# Notebook: a nanobody on the helical face of a DUF3791 domain

## The site and the two chains

The target is a DUF3791 domain-containing protein from Bacteroidales, a domain of unknown function. The surface of interest is built mostly from helices, and its chemistry is mixed. Aromatic side chains (Phe43, Tyr47, Trp58, Trp70) and Leu51 offer greasy area, but acidic residues (Glu2, Glu50, Glu65) and polar ones (Gln37, Asn42, Gln54, Thr66, Asn69) sit among them. A binder has to cover the first group without leaving the second unsatisfied.

Target sequence: MEQVGYNNIHLAIMAIEKGAKMMNVPSKNMYMRLKKQGLIHNFLLPYYEELHTQSSDWVARTTVETLKNWEMAQ

The binder is a nanobody, numbered sequentially along the chain shown.

Starting binder sequence: QVQLQESGGGLVQAGGSLRLSCAASGSISPKWTMTWYRQAPGKQREWVATMIGGIATTYASSVEGRFTLSRDNAKNTVYLQMNSLKPEDTAVYYCNLRDGGVHYWGQGTQVTVSS

Predicted structure:
């Protein structure tokens, strides 16, 4: 069972905020798109240990790239 | 329902290379994530590398720069290219697939690096 702590949530918030800036969209729009595609619960929250080894810019860019990829696969 | 098959393990001298494969059979979504873990005798299982969402790769610091993930989309297979192998890389390597919140595990493949 995956556990979600403060660090997991902080990483997700950072990725949403920076990702929204990269895409030039409001943070609420970014959050809703990520949630719809499952990126909150299947990407950002479960993988803190893997993601936090990277810079915040890397994490945000990777989040944006993954979102675009998953939106295209629908 | 999903079955994973690791392959590519073996015995290699320090400084050598191996390529591990983790092939998924069965029905999986395009949003899967595949992770390599390893476990040496008497030690806890340790994370090695993850391909998140089928595209993003990240690595444990002990292997970064030496190990590389890649994928073959048509075959639902992730590869772990292991270069500059060290005796401390000796372990059973397991792949884990996460799809839809469900984890699937392979049986593991032995990697032995002799000095």
């Amino acid at each position: 069972m995956e556990q979600v702590g403060y660090n997991n949530i902080h990483l997700a918030i950072m990725a949403i905020e920076k990702g929204a800036k990269m895409m030039n969209v409001p943070s609420k729009n970014m959050y809703m798109r990520l949630k719809k595609q499952g990126l909150i619960h299947n990407f950002l929250l479960p993988y803190y240990e893997e993601l936090h080894t990277q810079s915040s810019d890397w994490v945000a860019r990777t989040t944006v790239e993954t979102l675009k990829n998953w939106e295209m696969a629908q | 329902q999903v079955q994973l098959q690791e392959s590519g393990g073996g015995l290699v001298q320090a400084g050598g290379s191996l390529r591990l494969s983790c092939a998924a059979s069965g029905s999986i979504s395009p949003k899967w994530t595949m992770t390599w873990y390893r476990q040496a005798p008497g030690k806890q299982r340790e994370w090695v590398a993850t391909m998140i969402g089928g595209i993003a790769t990240t690595y444990a610091s002990s292997v970064e720069g030496r190990f590389t993930l890649s994928r073959d989309n048509a075959k639902n297979t992730v590869y772990l290219q292991m270069n500059s192998l060290k005796p401390e890389d000796t372990a059973v390597y397991y792949c884990n697939l996460r799809d839809g919140g469900v984890h699937y595990w392979g049986q593991g493949t032995q990697v032995t690096v002799s000095s």

In the starting model, binder Lys31 (CDR1) reaches target Gln37 and Trp70, CDR2 lies along the helices from Phe43 to Asn69, and binder Arg98 (CDR3) pairs with target Glu2 and Asn42. All structures and binding changes here are computed, not measured in a laboratory.

## CDR2 and Lys31 against the helices

The first mutant is p.Ile55Ser + p.Thr57Ala + p.Thr58Phe, all in CDR2. Ile55 packs on target Thr66 and Asn69, Thr57 only grazes Trp58, and Thr58 hydrogen-bonds to Glu50, Thr53 and Gln54. In the event of these three mutations, affinity for the target will probably increase. Ser55 now hydrogen-bonds to Thr66, and Phe58 packs across Phe43, Glu50, Leu51, Gln54 and Trp58. A plausible reason is the larger nonpolar contact at 58, though the mutations are not separated. This mutant becomes the best design so far.

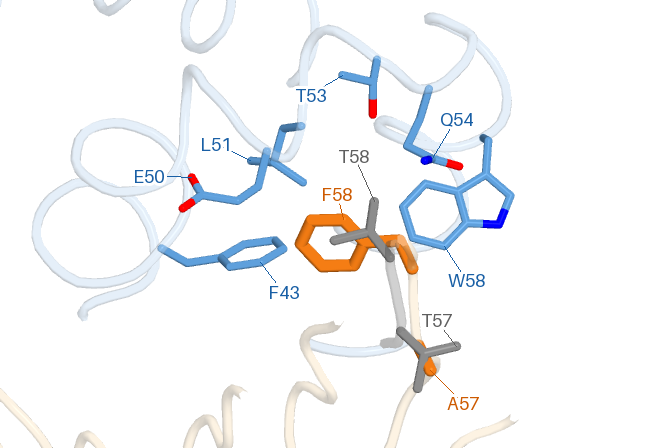
Close-up of p.Thr58Phe and p.Thr57Ala, with the old side chains gray, the new ones orange and target residues, including Phe43, Glu50, Leu51 and Trp58, blue. In every panel, a dashed line is a polar contact in that particular model; some don't hold up in repeat predictions, and the text doesn't count them.

The next mutant is p.Ser55Arg. Ser55 hydrogen-bonds to target Thr66 and packs against it. The likely effect of p.Ser55Arg is that binding gets weaker. Arg55 has only a glancing contact with Trp70, and the Thr66 contacts are gone. Arginine is probably too long and too charged to replace the compact serine contact. The best design so far keeps Ser55.

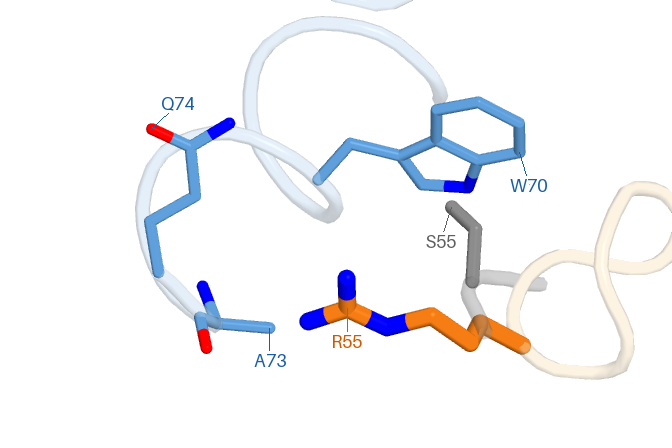
Close-up of p.Ser55Arg, with the old binder laid onto the new pose, near target Trp70, Ala73 and Gln74.

Now p.Lys31Asp + p.Ser55Thr + p.Tyr59Leu. Lys31 hydrogen-bonds to target Gln37 and packs on Trp70, Ser55 holds Thr66, and Tyr59 lightly brushes Gln54. With these mutations, the overall complex seems much more loosely bound in the model. The prediction settles on no reliable placement, so there are no new contacts to interpret and no way to divide the blame. The mutant is set aside.

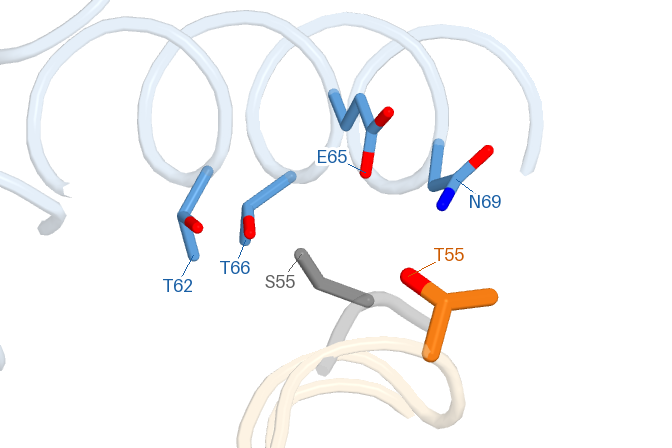
Close-up of p.Ser55Thr, with the variant laid onto the earlier design's pose, near target Thr62, Glu65, Thr66 and Asn69.

The mutation p.Lys31Ser tests position 31 alone, where Lys31 makes the same contacts with target Gln37 and Trp70. For the p.Lys31Ser variant, the predicted strength of binding shrinks greatly. Again the model gives no trustworthy pose. Serine is much shorter than lysine and uncharged, so it probably cannot serve both Gln37 and Trp70. Lys31 stays in the best design so far.

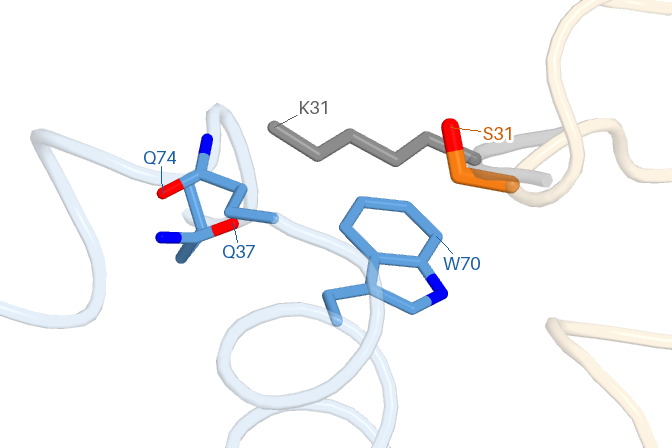
Close-up of p.Lys31Ser, with the variant laid onto the earlier design's pose, near target Gln37, Trp70 and Gln74.

Next is p.Phe58Arg. Phe58 packs on target Phe43, Glu50, Leu51, Gln54 and Trp58. In the event of p.Phe58Arg, affinity for the target will probably decrease by a large margin. The arginine version has no dependable pose, so its contacts cannot be read. The likely problem is a charged side chain where a nonpolar one had covered Phe43, Leu51 and Trp58. Phe58 is retained.

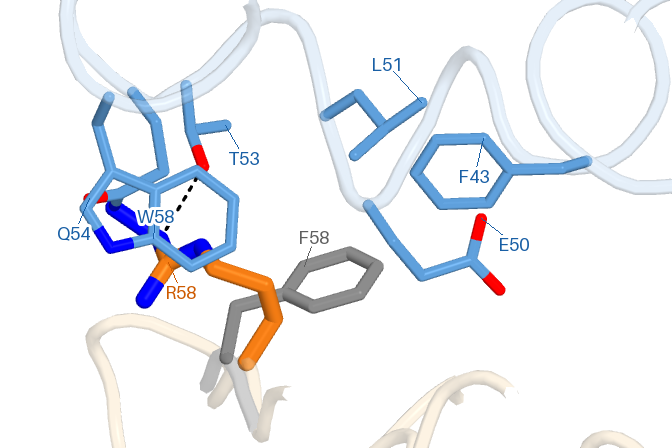
Close-up of p.Phe58Arg beside target Phe43, Glu50, Leu51, Gln54 and Trp58.

## Positions 33, 98 and 53

The mutation p.Thr33Ile falls in CDR1, where Thr33 packs on target Tyr47. The likely effect of p.Thr33Ile is that binding gets much stronger. Ile33 packs on both Phe43 and Tyr47, while binder Ile52 gives up its contact with Trp70. The larger, fully nonpolar side chain probably suits this aromatic pair better than threonine does. Ile33 enters the best design so far.

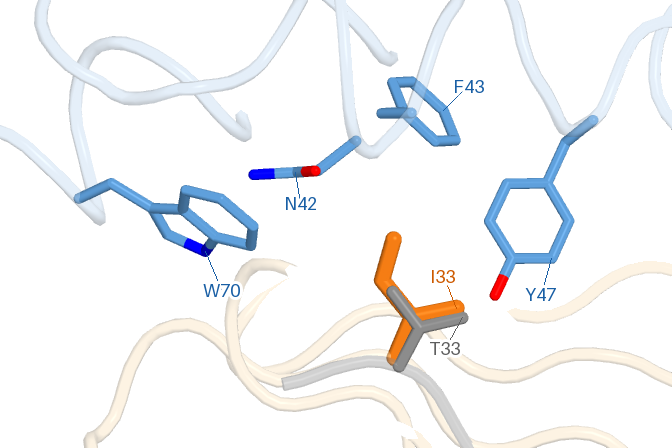
Close-up of p.Thr33Ile beside target Asn42, Phe43, Tyr47 and Trp70.

Then p.Arg98Trp, in CDR3. Arg98 hydrogen-bonds to the side chain and backbone of target Asn42 and packs on Asn42, Pro46 and Tyr47. With p.Arg98Trp, the overall complex seems far more loosely bound, by the model's estimate. Trp98 packs on Asn42 and Trp70 instead. Binder Thr35 gains a hydrogen bond to Tyr47 and Phe58 a contact with Phe43, but these do not appear to compensate. Losing the positive charge beside an acidic, polar region is the probable cost. Arg98 remains.

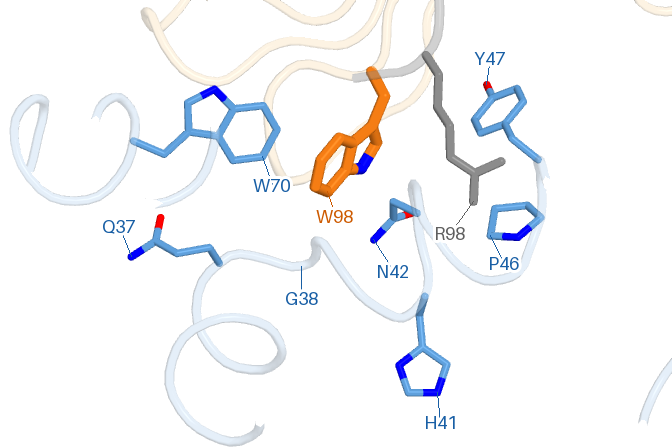
Close-up of p.Arg98Trp beside target Gln37, Asn42, Pro46, Tyr47 and Trp70.

The next mutant is p.Gly53Trp, in CDR2. Gly53 has no side chain, and its backbone hydrogen-bonds to target Trp70. For the p.Gly53Trp variant, the predicted strength of binding grows. The backbone hydrogen bond persists, and the new indole packs on Trp70 and Ala73, while binder Pro30 loses its contact with Ala73. The gain probably comes from added aromatic and nonpolar contact. Trp53 is carried forward in the best design so far.

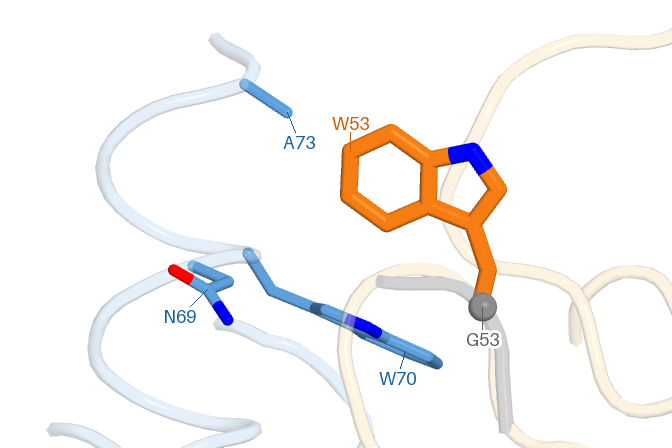
Close-up of p.Gly53Trp beside target Asn69, Trp70 and Ala73.

The mutation p.Ile33Thr puts the starting residue back at position 33. Ile33 packs on target Phe43 and Tyr47. In the event of p.Ile33Thr, affinity for the target will probably decrease sharply. Thr33 keeps Tyr47 but not Phe43. The smaller, more polar side chain likely gives up nonpolar contact. The best design so far still has Ile33.

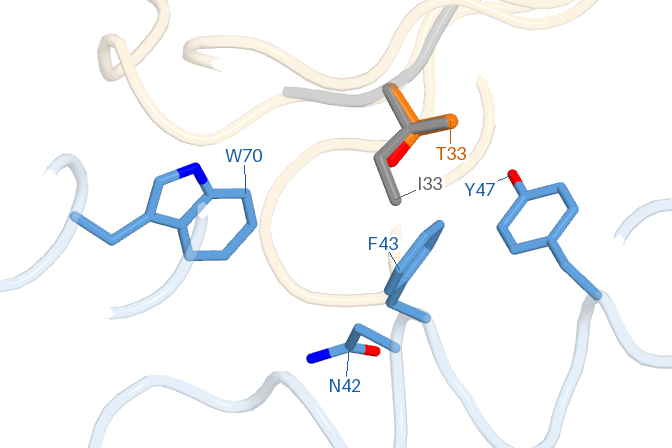
Close-up of p.Ile33Thr beside target Asn42, Phe43, Tyr47 and Trp70.

In p.Arg98Lys, the residue replaced forms a salt bridge with target Glu2, hydrogen-bonds to the side chain and backbone of Asn42, and packs on Asn42, Pro46 and Tyr47. The likely effect of p.Arg98Lys is that binding gets neither stronger nor weaker. Lys98 keeps the salt bridge and packs on Asn42 and Tyr47, but the Asn42 hydrogen bonds disappear. Keeping the positive charge is probably what matters most here. With no gain, Arg98 stays.

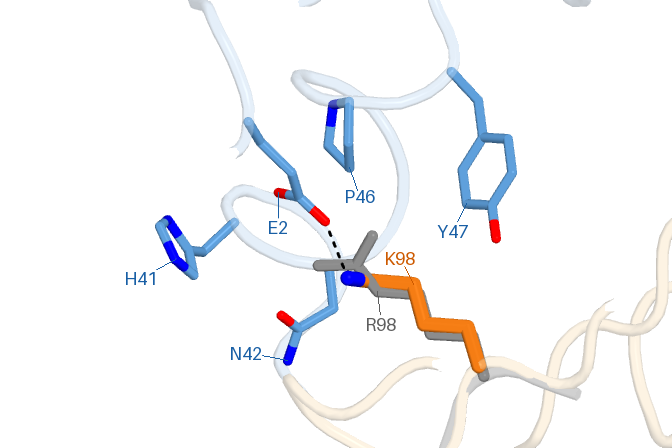
Close-up of p.Arg98Lys beside target Glu2, His41, Asn42, Pro46 and Tyr47.

## The CDR2 loop and the CDR3 rim

The mutation p.Ala56Ser changes a CDR2 residue that packs on target Trp58. With p.Ala56Ser, the overall complex seems just as tightly bound in the prediction. Ser56 sits only loosely near Trp58 and Glu65, while neighbouring Ser55 gains a hydrogen bond to Glu65. The two side chains are similarly small, which may be why little changes. Ala56 is kept.

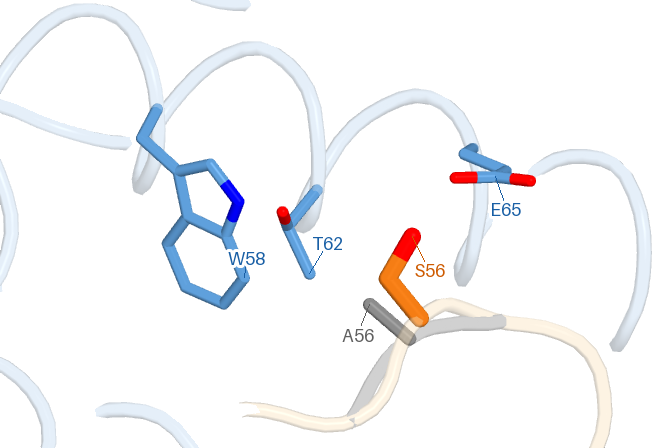
Close-up of p.Ala56Ser beside target Trp58, Thr62 and Glu65.

The mutation p.Arg98Trp returns, now with Trp53 present. Arg98 holds target Glu2 through a salt bridge, hydrogen-bonds to Asn42 and packs on Asn42, Pro46 and Tyr47. For the p.Arg98Trp variant, the predicted strength of binding shrinks greatly. Trp98 packs on Asn42 and Trp70, and binder His103 also loses its hydrogen bond to Glu2. New contacts from Pro30 to Ala73 and from Trp53 to Asn69 do not offset this. A neutral tryptophan cannot replace the salt bridge, a likely part of the loss. Arg98 stays.

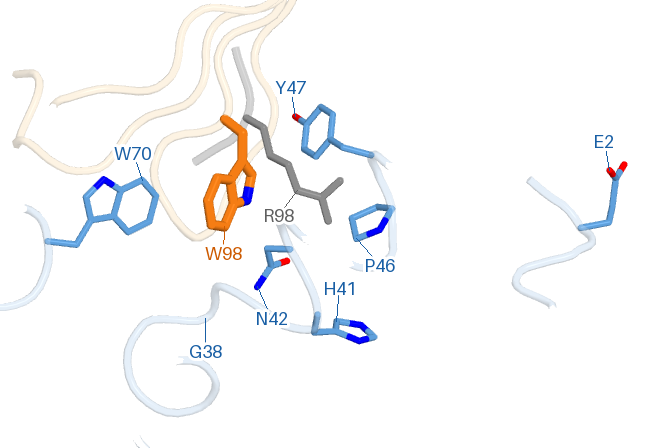
Close-up of p.Arg98Trp beside target Glu2, Asn42, Pro46, Tyr47 and Trp70.

Next comes p.Trp53Gly + p.Ser55Ile + p.Phe58Thr. Trp53 packs on target Trp70 and Ala73 and hydrogen-bonds to Trp70 through its backbone; Ser55 holds Thr66; Phe58 packs on Glu50, Leu51, Gln54 and Trp58. In the event of this trio, affinity for the target will probably decrease. Gly53 makes no lasting contact, Ile55 packs on Glu65, Thr66 and Asn69, and Thr58 hydrogen-bonds to Glu50, Thr53 and Gln54. Reduced aromatic coverage is a reasonable suspect, but the shares are unknown. The best design so far is unchanged.

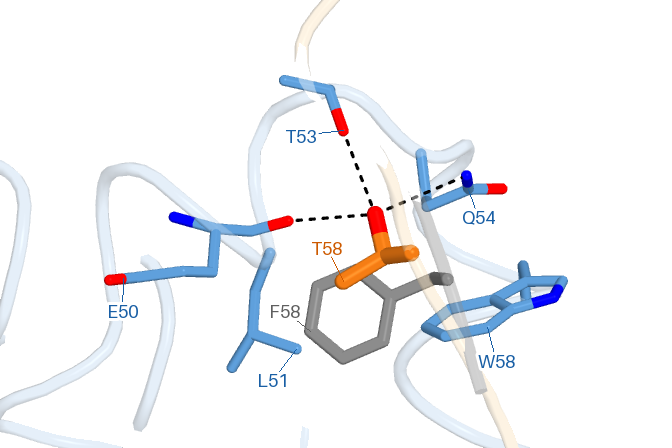
Close-up of p.Phe58Thr beside target Glu50, Leu51, Thr53, Gln54 and Trp58.

Then p.Gly54Lys + p.Ser55Gly + p.Phe58Ile. The backbone of Gly54 hydrogen-bonds to target Asn69, Ser55 holds Thr66, and Phe58 packs on Glu50, Leu51, Gln54 and Trp58. The likely effect of these mutations is that binding gets weaker. Lys54 keeps the backbone hydrogen bond and packs on Asn69, Gly55 barely reaches Thr66, and Ile58 loses Leu51. Glycine has no side chain to hydrogen-bond to Thr66, which may contribute, but the set cannot be untangled. It is not adopted.

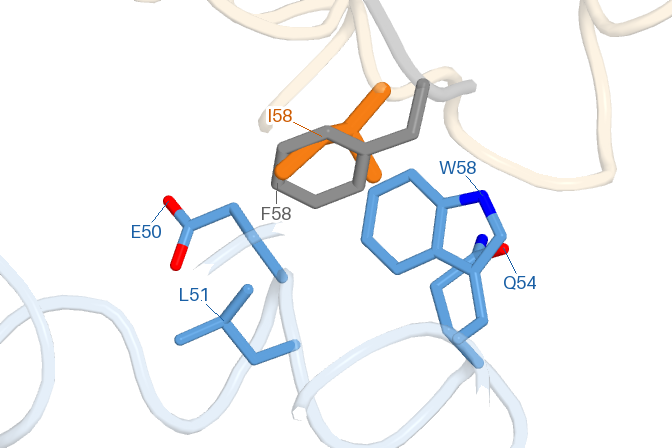
Close-up of p.Phe58Ile beside target Glu50, Leu51, Gln54 and Trp58.

The mutant p.Trp53Leu + p.Phe58Thr + p.Asp99Thr changes the same Trp53 and Phe58 contacts, plus Asp99, which has no steady contact with the target. With these mutations, the overall complex seems far more loosely bound, according to the model. Leu53 keeps only the backbone hydrogen bond to Trp70, and Thr58 hydrogen-bonds to Glu50 and Gln54. Binder His103 also loses Glu2. Two aromatic side chains are gone, a likely but unisolated cause. The mutant is dropped.

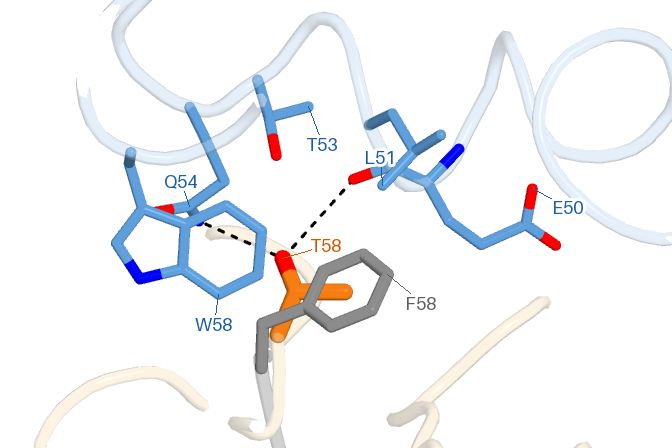
Close-up of p.Phe58Thr beside target Glu50, Leu51, Thr53, Gln54 and Trp58.

The mutation p.His103Lys sits in CDR3, where His103 hydrogen-bonds to target Glu2. For the p.His103Lys variant, the predicted strength of binding persists. Lys103 forms a salt bridge with Glu2, while binder Arg98 exchanges its Asn42 hydrogen bonds for one to Tyr47. The new charge pairing may simply be balanced by that rearrangement. His103 is retained.

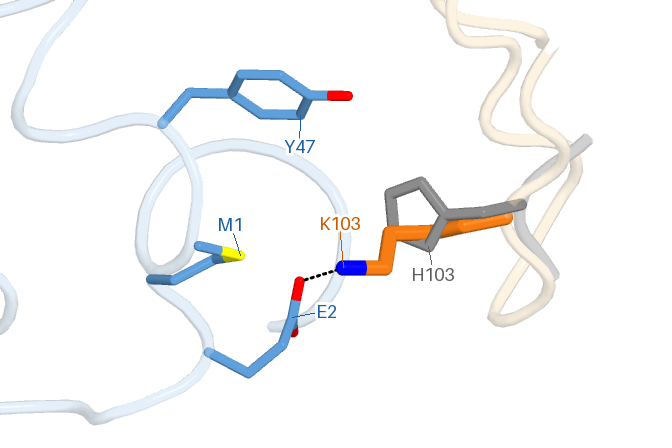
Close-up of p.His103Lys beside target Met1, Glu2 and Tyr47.

## CDR1 and CDR2 together

The mutant p.Lys31Ile + p.Ile33Tyr + p.Thr35Ile changes three CDR1 positions. Lys31 hydrogen-bonds to target Gln37 and packs on Trp70 and Ala73, Ile33 packs on Phe43 and Tyr47, and Thr35 sits at the edge of Tyr47. In the event of this combination, affinity for the target will probably decrease greatly. No pose is secure enough to show new contacts. Isoleucine cannot hydrogen-bond to Gln37 through its side chain, which may be part of the trouble. The best design so far stands.

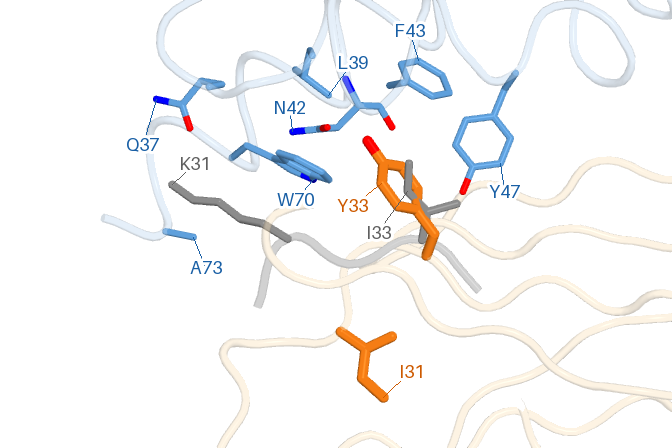
Close-up of p.Ile33Tyr and p.Lys31Ile, with the variant laid onto the earlier design's pose, near target Gln37, Phe43, Tyr47 and Trp70.

The next mutant is p.Ile52Phe + p.Ser55Phe + p.Tyr59His. Ile52 packs on target Phe43 and Thr66, Ser55 hydrogen-bonds to Thr66, and Tyr59 lightly touches Gln54. The likely effect of these mutations is that binding gets much weaker. Phe52 keeps Phe43 but loses Thr66, Phe55 packs on Thr62 and Thr66 without the hydrogen bond, and His59 changes little. Trp53 also loses its backbone hydrogen bond to Trp70. The added bulk may disturb the loop, though no single mutation can be blamed. None is kept.

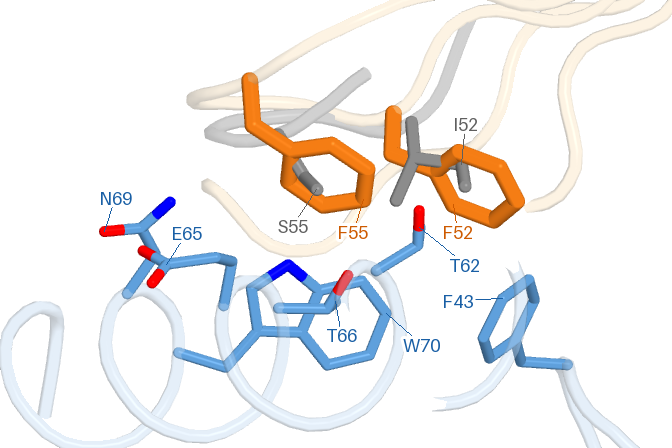
Close-up of p.Ser55Phe and p.Ile52Phe beside target Phe43, Thr62, Glu65, Thr66 and Trp70.

In p.Phe58Trp, the phenylalanine replaced packs on target Glu50, Leu51, Gln54 and Trp58. With p.Phe58Trp, the overall complex seems just as tightly bound in the model. Trp58 of the binder covers those residues, adds Phe43, and hydrogen-bonds to the backbone of Glu50. Both side chains are large and aromatic, probably why the site accepts either. The extra contacts bring no predicted gain, and Phe58 stays.

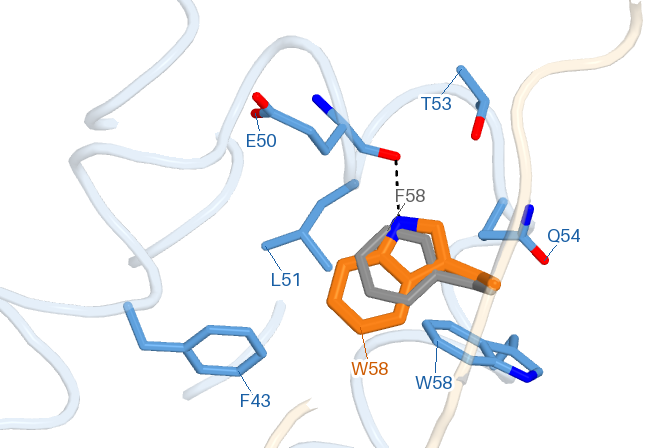
Close-up of p.Phe58Trp beside target Phe43, Glu50, Leu51, Gln54 and Trp58.

## The best design overall

The best design overall is the p.Gly53Trp mutant, which also carries p.Thr33Ile, p.Ile55Ser, p.Thr57Ala and p.Thr58Phe. It is predicted to bind far more strongly than the starting nanobody, with a confidently modelled interface.

Final binder sequence: QVQLQESGGGLVQAGGSLRLSCAASGSISPKWIMTWYRQAPGKQREWVATMIWGSAAFYASSVEGRFTLSRDNAKNTVYLQMNSLKPEDTAVYYCNLRDGGVHYWGQGTQVTVSS

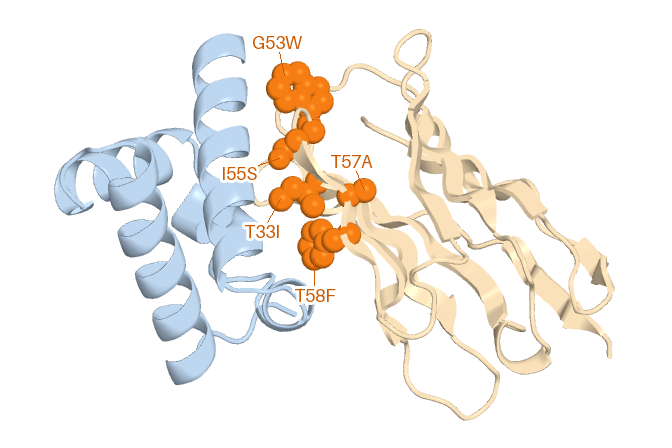
The whole final complex, with the target pale blue, the binder pale orange and the side chains that differ from the start shown as orange spheres.

## What this target wants from a binder

The predictions favor nonpolar side chains over the target's aromatic patches. At binder position 33, isoleucine against Phe43 and Tyr47 is the clearest case: exchanging it with threonine matters greatly in both directions. Tyrosine there remains unresolved, because it was tried only alongside other changes. Position 58 favors a large aromatic, phenylalanine or tryptophan, near Leu51 and Trp58. Arginine there is strongly disfavored, while threonine and isoleucine appear only in weaker combinations. At position 53, tryptophan against Trp70 and Ala73 is favored over glycine; leucine was not tested alone.

Polar contacts matter around that core. Position 98 needs a positive charge near Glu2: arginine and lysine are predicted to serve equally, and tryptophan fails in two backgrounds. Position 31 favors lysine, which reaches both Gln37 and Trp70. Serine alone is predicted to be very costly, and aspartate and isoleucine appear only in losing groups. At position 55, serine suits Thr66 better than arginine does; its advantage over the original isoleucine is not isolated.

Some positions are forgiving. Alanine or serine serves at 56, and histidine or lysine at 103. The things to avoid are a charge at 58, a neutral tryptophan at 98 and a short side chain at 31. Extra contacts alone are a poor guide, since several mutants gain some without any predicted improvement.